Biochemist: The target is a DUF2442 domain-containing protein from Caldilineaceae, possibly a single domain of it: MLLHVTSVEVLDDFRLYVHFNNGEAGIADLMPELYGEVFEPLRNPDLFRKVYLTSRTIEWPNGADFAPEYLLSLVQNQEQVKA

The starting nanobody, numbered sequentially like the target, is: QVKLEESGGGLVQAGGSLRLSCAASGRTISDFWMGWFRQTPGKERELVAAINRRDGRTHYADSVKGRFTISRDNAKSTVYLQMNSLKPEDTAVYYCAATDTYTGDNYWGPGTQVTVSS

The predicted pose of the binder on its target:
Amino acid sequence: MLLHVTSVEVLDDFRLYVHFNNGEAGIADLMPELYGEVFEPLRNPDLFRKVYLTSRTIEWPNGADFAPEYLLSLVQNQEQVKA
Amino acid sequence: QVKLEESGGGLVQAGGSLRLSCAASGRTISDFWMGWFRQTPGKERELVAAINRRDGRTHYADSVKGRFTISRDNAKSTVYLQMNSLKPEDTAVYYCAATDTYTGDNYWGPGTQVTVSS
């Protein structure tokens, strides 16, 4: 079965708590990711909070999304970055 | 409703390069999540590379980082995998995968064999 996001919860400071169908879950810190044409507008907290699930991943109203595998890598790498 | 077809596989010596293509027909790939997977006999398919739909950010399996590059050309409805510095352990059937972001429908190509000789 392809990896997909099963739930998303918006946290403070441009963070999300996400679950995946492989049993993985954790915090994705998206502040470093909010660059470029589609992601920079998400620096507005009102837009950031409007994230929703799609069939495999999360999306924002302006069309920004992540491959589920990219999002999982952010969750897994957060421990290393914060160390 | 979407058909994926891989090409570019074959036999190559270790250290060599191949470029895989995945052509989609029926619809443009702008609405699809796209990725490359590979499989050896007796093992599950493993992710090789994935690319974000809108901004083109990429993710790679640790075993291929720095050697493989995924890209997409929405105008041509094609996804590519450039494989450099190939190793015998890269030998596998490579599959292109697509998921319609909104319907959740999954599509797989038939696969293309890559064989890396030592």

Structural biologist: Every structure and every effect on binding here is computed, not measured.

Biochemist: What happens with W to Y at position 33 in CDR1, together with D to G at position 55 in CDR2?

Structural biologist: Predicted binding is much stronger, and this variant becomes the working design. The binder's W33 lay against the target's R56, A67 and P68 and hydrogen-bonded to E69. Y33 keeps R56, touches target T57 and hydrogen-bonds to target T54 and E59. The binder's D55 sat against target F39, whereas glycine makes no lasting contact. Removing a carboxylate from beside an aromatic ring may help, as may the tyrosine hydroxyl, but their effects cannot be separated.

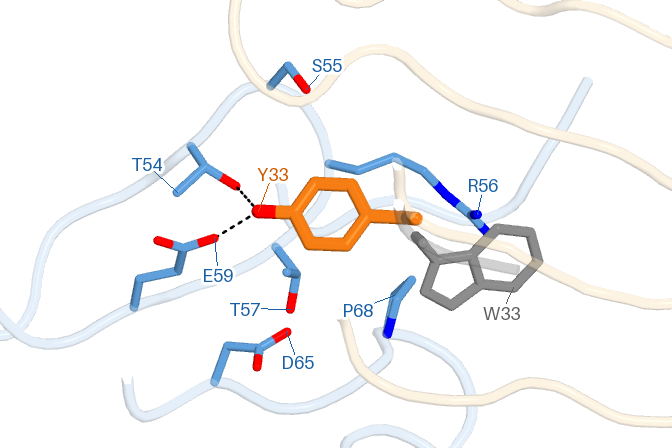
W to Y at position 33 near target T54, R56, T57 and E59, with the old side chain gray, the new one orange and target residues blue. Throughout, dashed lines are the polar contacts of just the one model drawn; the description keeps to bonds found in a majority of the models.

Biochemist: What about R to F at position 53 and R to T at position 57, both in CDR2?

Structural biologist: The calculation strongly disfavors the pair. In the working design, the binder's R53 forms a salt bridge with target E59. Its R57 forms another with target E33, hydrogen-bonds to the backbone of E33 and Y35, and lies against Y35, F39, F66 and Y70. Neither replacement can pair with an acid, but the variant has no reliable docked arrangement, so I cannot describe its contacts.

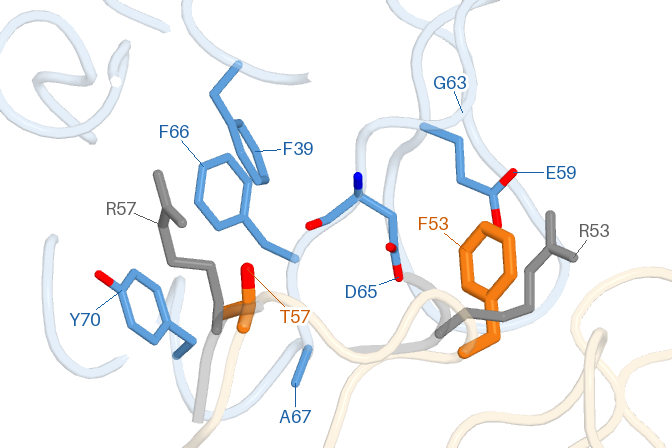
R to F at position 53 and R to T at position 57, overlaid on the earlier pose near target F39, E59, D65 and Y70.

Biochemist: And R to Y at position 57 alone?

Structural biologist: That gives a large predicted loss. Tyrosine still meets the target's F39, F66 and Y70 and bonds to the E33 backbone, but the salt bridge and the contacts with Y35 disappear. I infer that the site suits arginine's combination of a long stem against the rings and a charged tip offering several hydrogen bonds.

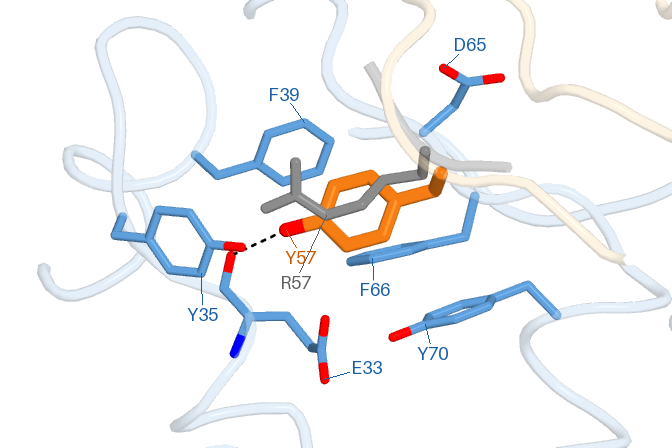
R to Y at position 57 among target E33, Y35, F39, F66 and Y70.

Biochemist: How does T to L at position 99, in CDR3, fare?

Structural biologist: Predicted binding is essentially unchanged, so threonine stays. It rests against target R56, while leucine only grazes target L2. The binder's Y33 shifts toward target A67 and P68, and its D100 loses a backbone hydrogen bond to target S55. The extra hydrophobic bulk seems to find little to cover.

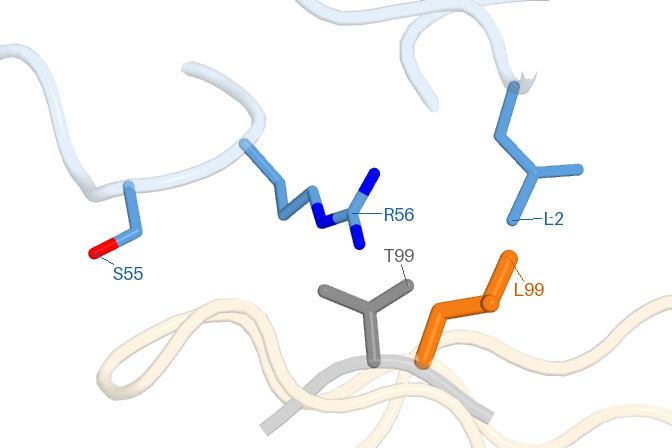
T to L at position 99 with target L2, S55 and R56.

Biochemist: What does D to Y at position 100, also in CDR3, do?

Structural biologist: It makes predicted binding much weaker. The binder's D100 bonds through its backbone to target S55, which Y100 hardly reaches, and the binder's R54 loses a backbone bond to target D65. The S55 bond also vanishes in the leucine 99 variant without penalty, so the contacts explain this poorly. Aspartate may help shape the loop.

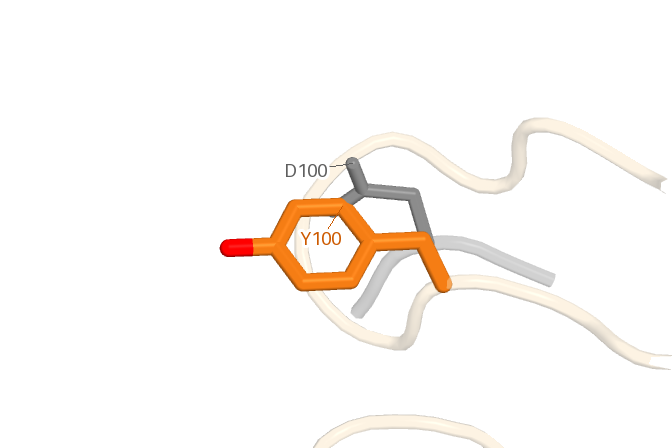
D to Y at position 100, with no target residue near enough to be drawn.

Biochemist: Suppose we take D to L at position 100 with N to W at position 106, in the same loop?

Structural biologist: The predicted loss is large. The binder shifts on the target, and L100 touches target V38 instead of bonding to S55. N106 lay against target L2, but tryptophan finds no consistent partner. Either substitution could be responsible, though this is again a hydrophobic residue replacing D100.

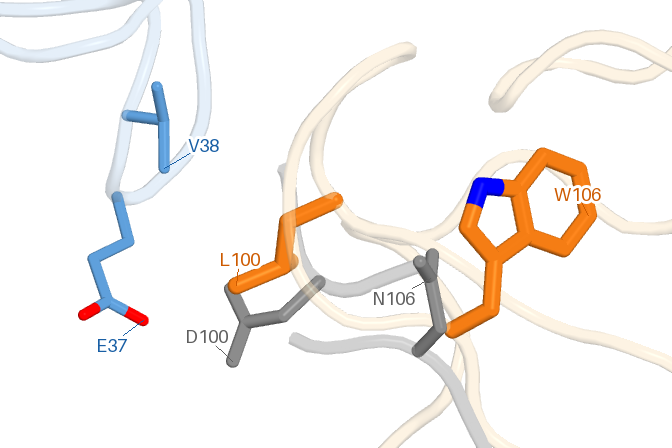
D to L at position 100 and N to W at position 106 near target E37 and V38, with the old binder overlaid on the new pose.

Biochemist: What comes of R to E at position 54, in CDR2?

Structural biologist: The calculation has no real preference, and arginine is retained. Both residues lie against target V38 and bond through their backbone to target D65. Neither interaction requires a particular charge, which probably explains why reversing it is tolerated.

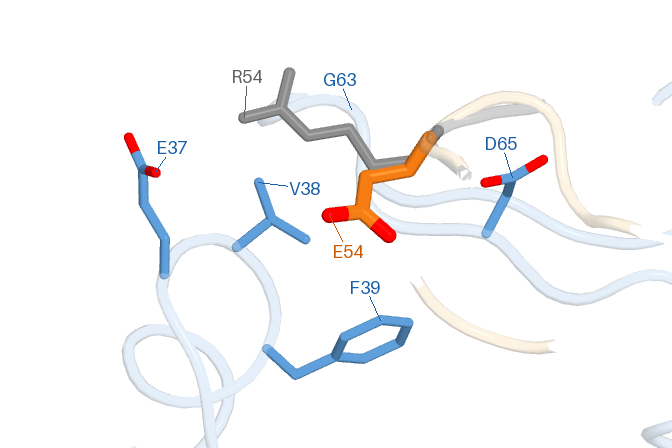
R to E at position 54 near target E37, V38 and D65.

Biochemist: And A to L at position 50, in CDR2?

Structural biologist: Predicted binding stays about level, so the substitution is not kept. Alanine touches target E69, and leucine reaches A67 as well. Meanwhile the binder's Y33 trades target T54 and T57 for A67 and P68, and its H59 loses target Y70. The gains and losses may cancel.

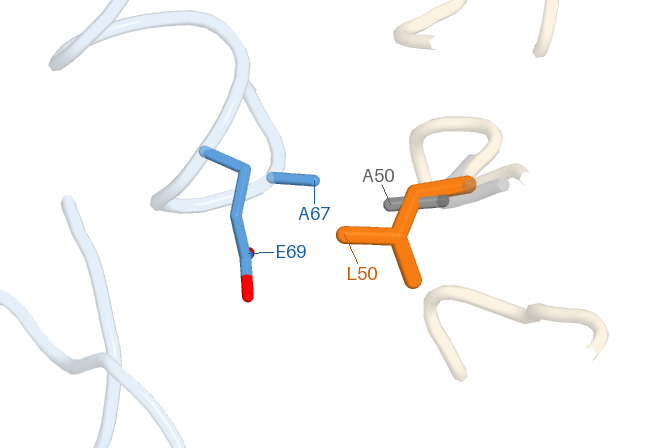
A to L at position 50 beside target A67 and E69.

Biochemist: What about R to W at position 53 with T to K at position 99?

Structural biologist: This pair is heavily disfavored by the calculation. No dependable pose emerges, so the new contacts are unknown. Tryptophan cannot reproduce the salt bridge from the binder's R53 to target E59, and lysine puts a positive charge where T99 touched target R56. Both are plausible costs.

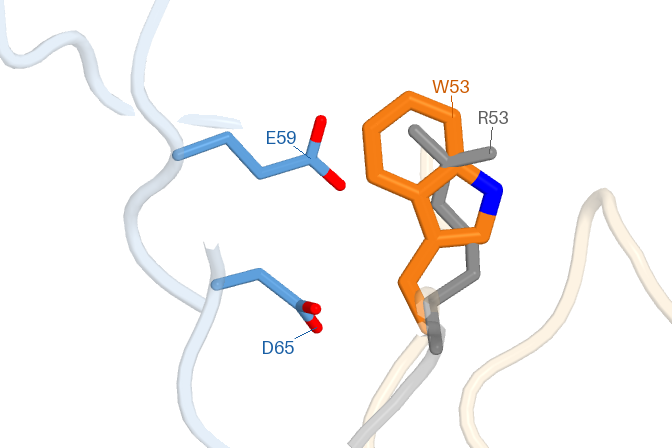
R to W at position 53, overlaid on the earlier pose beside target E59 and D65.

Biochemist: How about H to T at position 59 in CDR2, plus G to Y at position 104 in CDR3?

Structural biologist: Predicted binding is far weaker. Threonine keeps the histidine's contacts with target E69 and Y70 and adds a hydrogen bond to S73. The binder's G104 only brushed target S55, while tyrosine rests on it and makes a backbone bond to target R56. These added contacts do not explain the loss, and neither substitution is isolated.

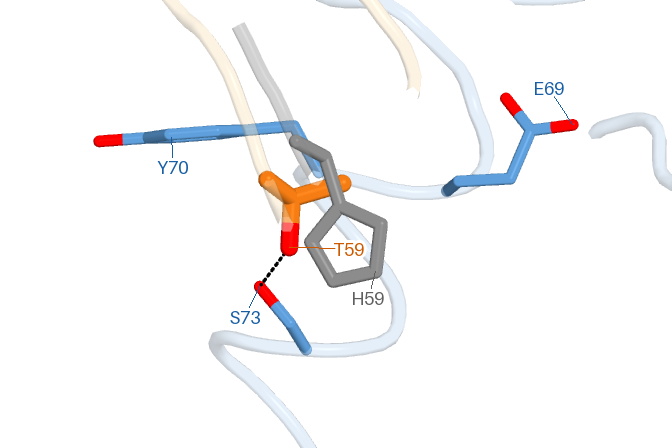
H to T at position 59 with target E69, Y70 and S73.

Biochemist: What is the effect of N to Y at position 52, in CDR2?

Structural biologist: A large predicted loss. The binder's N52 hydrogen-bonds to both the side chain and backbone of target D65 and touches F66. Tyrosine spreads over target F39, D65, F66 and A67 but makes neither bond. A small, well-placed amide appears to be worth more here than broader packing.

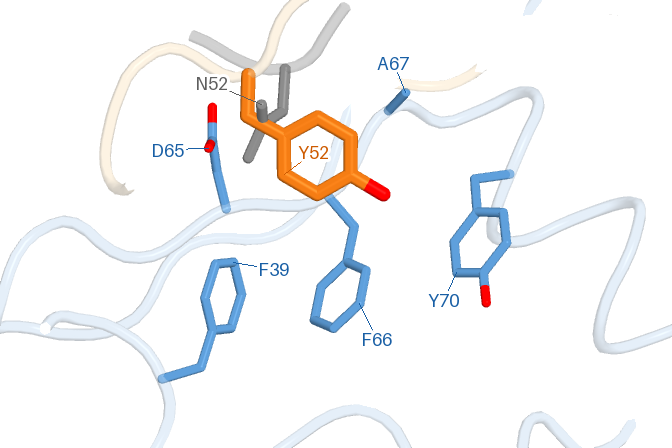
N to Y at position 52 among target F39, D65, F66 and A67.

Biochemist: And R to H at position 53 by itself?

Structural biologist: Predicted binding is much weaker. Histidine preserves the backbone bond to target D65 but loses the salt bridge to target E59. It is shorter than arginine and mostly uncharged at neutral pH. A need for a long, positive side chain would fit this result and both paired variants with aromatics here.

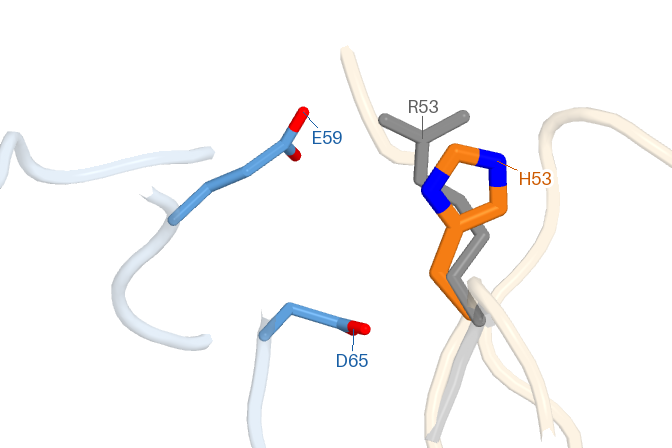
R to H at position 53 near target E59 and D65.

Biochemist: What does N to D at position 106 give?

Structural biologist: A predicted gain, and it joins the working design. Aspartate keeps the contact with target L2 and adds a hydrogen bond to target H4, while the binder's A97 also reaches L2. A carboxylate is a good acceptor at nearly the same size as the amide, which may be the advantage. The gain comes despite the binder's R57 losing its salt bridge and its T101 losing a backbone bond to target S55.

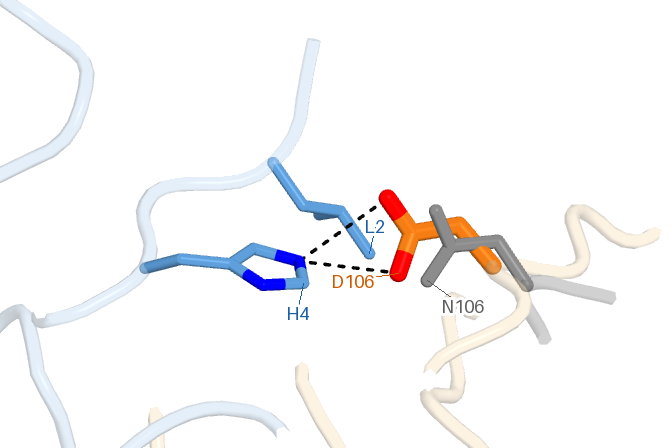
N to D at position 106 beside target L2 and H4.

Biochemist: What about A to I at position 50?

Structural biologist: The calculation favors it, so it is carried forward too. Isoleucine extends alanine's contact with target E69 to A67. The binder's Y33 gives up its hydrogen bonds to target T54 and E59 and settles against A67 and P68, and the binder's R57 regains its salt bridge. Leucine reached the same target residues without a gain. Isoleucine's branching nearer the backbone may fit better, although leucine was assessed before D106 was present.

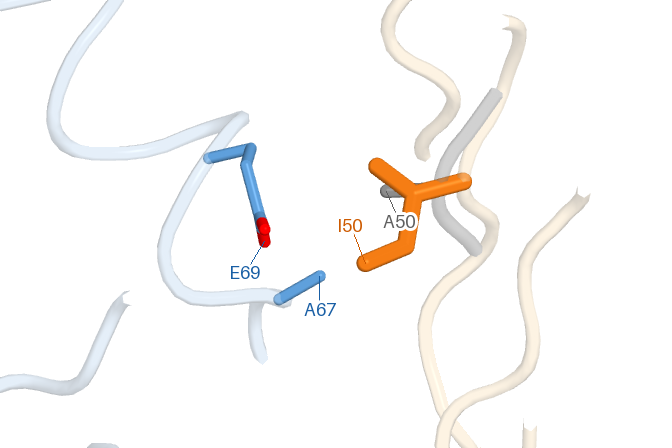
A to I at position 50 beside target A67 and E69.

Biochemist: How does Y to I at position 33 with R to Q at position 57 compare?

Structural biologist: Predicted binding is far weaker. The binder's I33 keeps target R56 and T57 but not A67 and P68. Its Q57 stays against target F39, F66 and Y70 and bonds to the A67 backbone, yet loses target E33 and Y35. That echoes tyrosine at position 57, though the missing ring at position 33 may contribute.

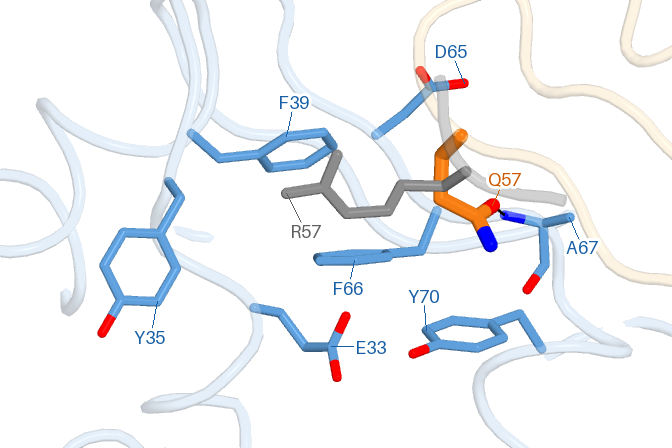
R to Q at position 57 with target E33, Y35, F39, A67 and Y70.

Biochemist: And D to R at position 106?

Structural biologist: The calculation disfavors it. Both residues touch target L2, but with arginine the binder's framework F37 loses L2, its T99 loses target R56, and its Y33 loses target T57. A long, positive side chain may unsettle this edge, consistent with aspartate outperforming asparagine and with the paired tryptophan variant.

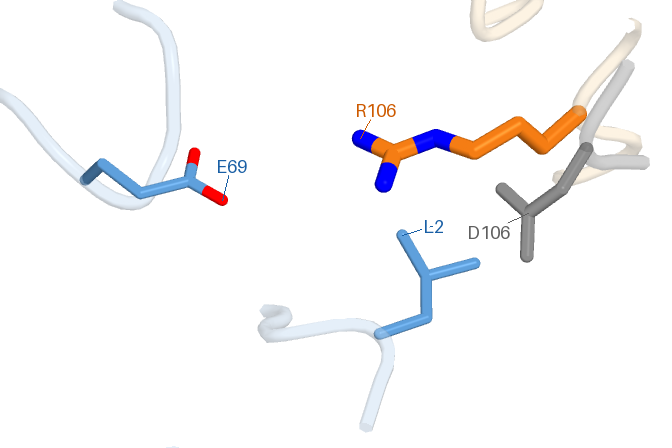
D to R at position 106 with target L2 and E69.

Biochemist: What happens with T to S at position 101 and Y to P at position 102, in CDR3?

Structural biologist: There is no appreciable predicted change, and the working design stands. Serine keeps threonine's hydrogen bonds to target T54 and S55, loses the backbone bond to R56 and adds a bond to target E59. Proline drops the tyrosine's contacts with that E59 but bonds through its backbone to S55. The binder's D106 swaps target L2 for a salt bridge with R56. The network seems to rearrange at little net cost.

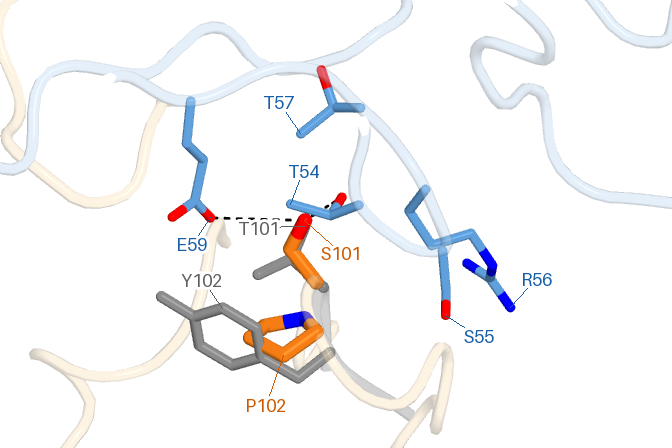
T to S at position 101 and Y to P at position 102 along target T54, S55, R56 and E59.

Biochemist: What about R to I at position 57?

Structural biologist: The result is a large predicted loss. Isoleucine retains target F39, F66 and Y70 but loses every contact with target E33 and Y35, so covering the rings appears insufficient. Since aspartate at position 106 is favored even while this salt bridge lapses, arginine's backbone-directed hydrogen bonds may matter as much as its charge pairing.

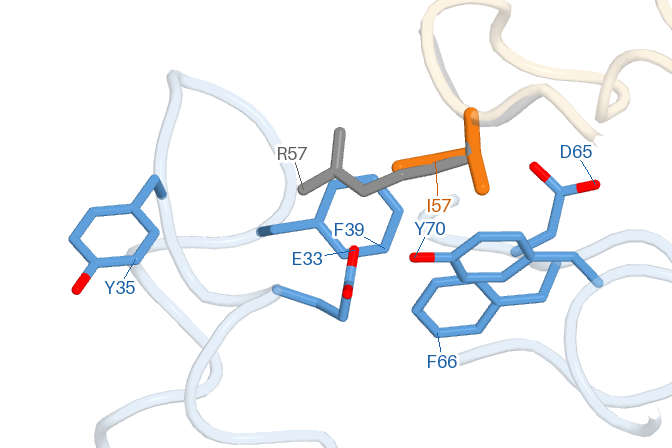
R to I at position 57 among target E33, Y35, F39, F66 and Y70.

Biochemist: Which design is best overall?

Structural biologist: The one carrying Y33, I50, G55 and D106. Its modelled interface is confident, and its predicted binding is much stronger than the start's: QVKLEESGGGLVQAGGSLRLSCAASGRTISDFYMGWFRQTPGKERELVAIINRRGGRTHYADSVKGRFTISRDNAKSTVYLQMNSLKPEDTAVYYCAATDTYTGDDYWGPGTQVTVSS

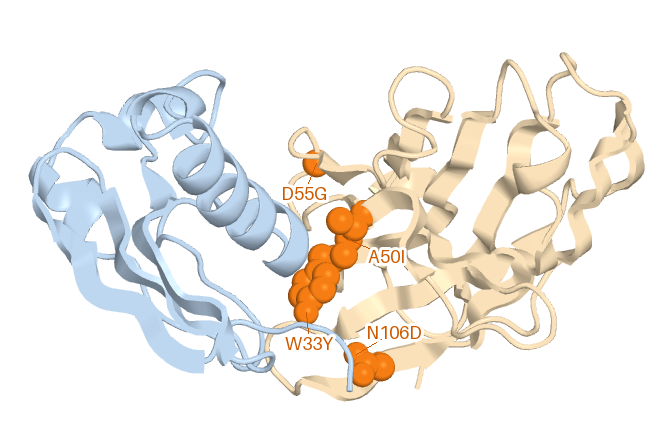
The whole final complex, with the target pale blue, the binder pale orange and side chains that differ from the start as orange spheres.

Biochemist: So what does this target want from a binder?

Structural biologist: The predictions favor a CDR2 with precise polar contacts. That means arginine at position 57, lying on the target's aromatic patch and reaching E33 and Y35, arginine at position 53 for target E59, and asparagine at position 52 for target D65. Isoleucine suits position 50, against target A67 and E69, while tyrosine at 33 and glycine at 55 are favored as a pair.

In CDR3, they favor keeping D100, hydrogen bonding to the target's T54 to R56 stretch, and a small acidic residue at position 106, near where the binder's framework F37 and W108 meet target L2. Positions 54 and 99, and 101 with 102, tolerate the particular swaps described. The predictions argue against replacing the binder's R53 or R57, putting a bulky ring at position 52 or 100, or placing arginine at 106.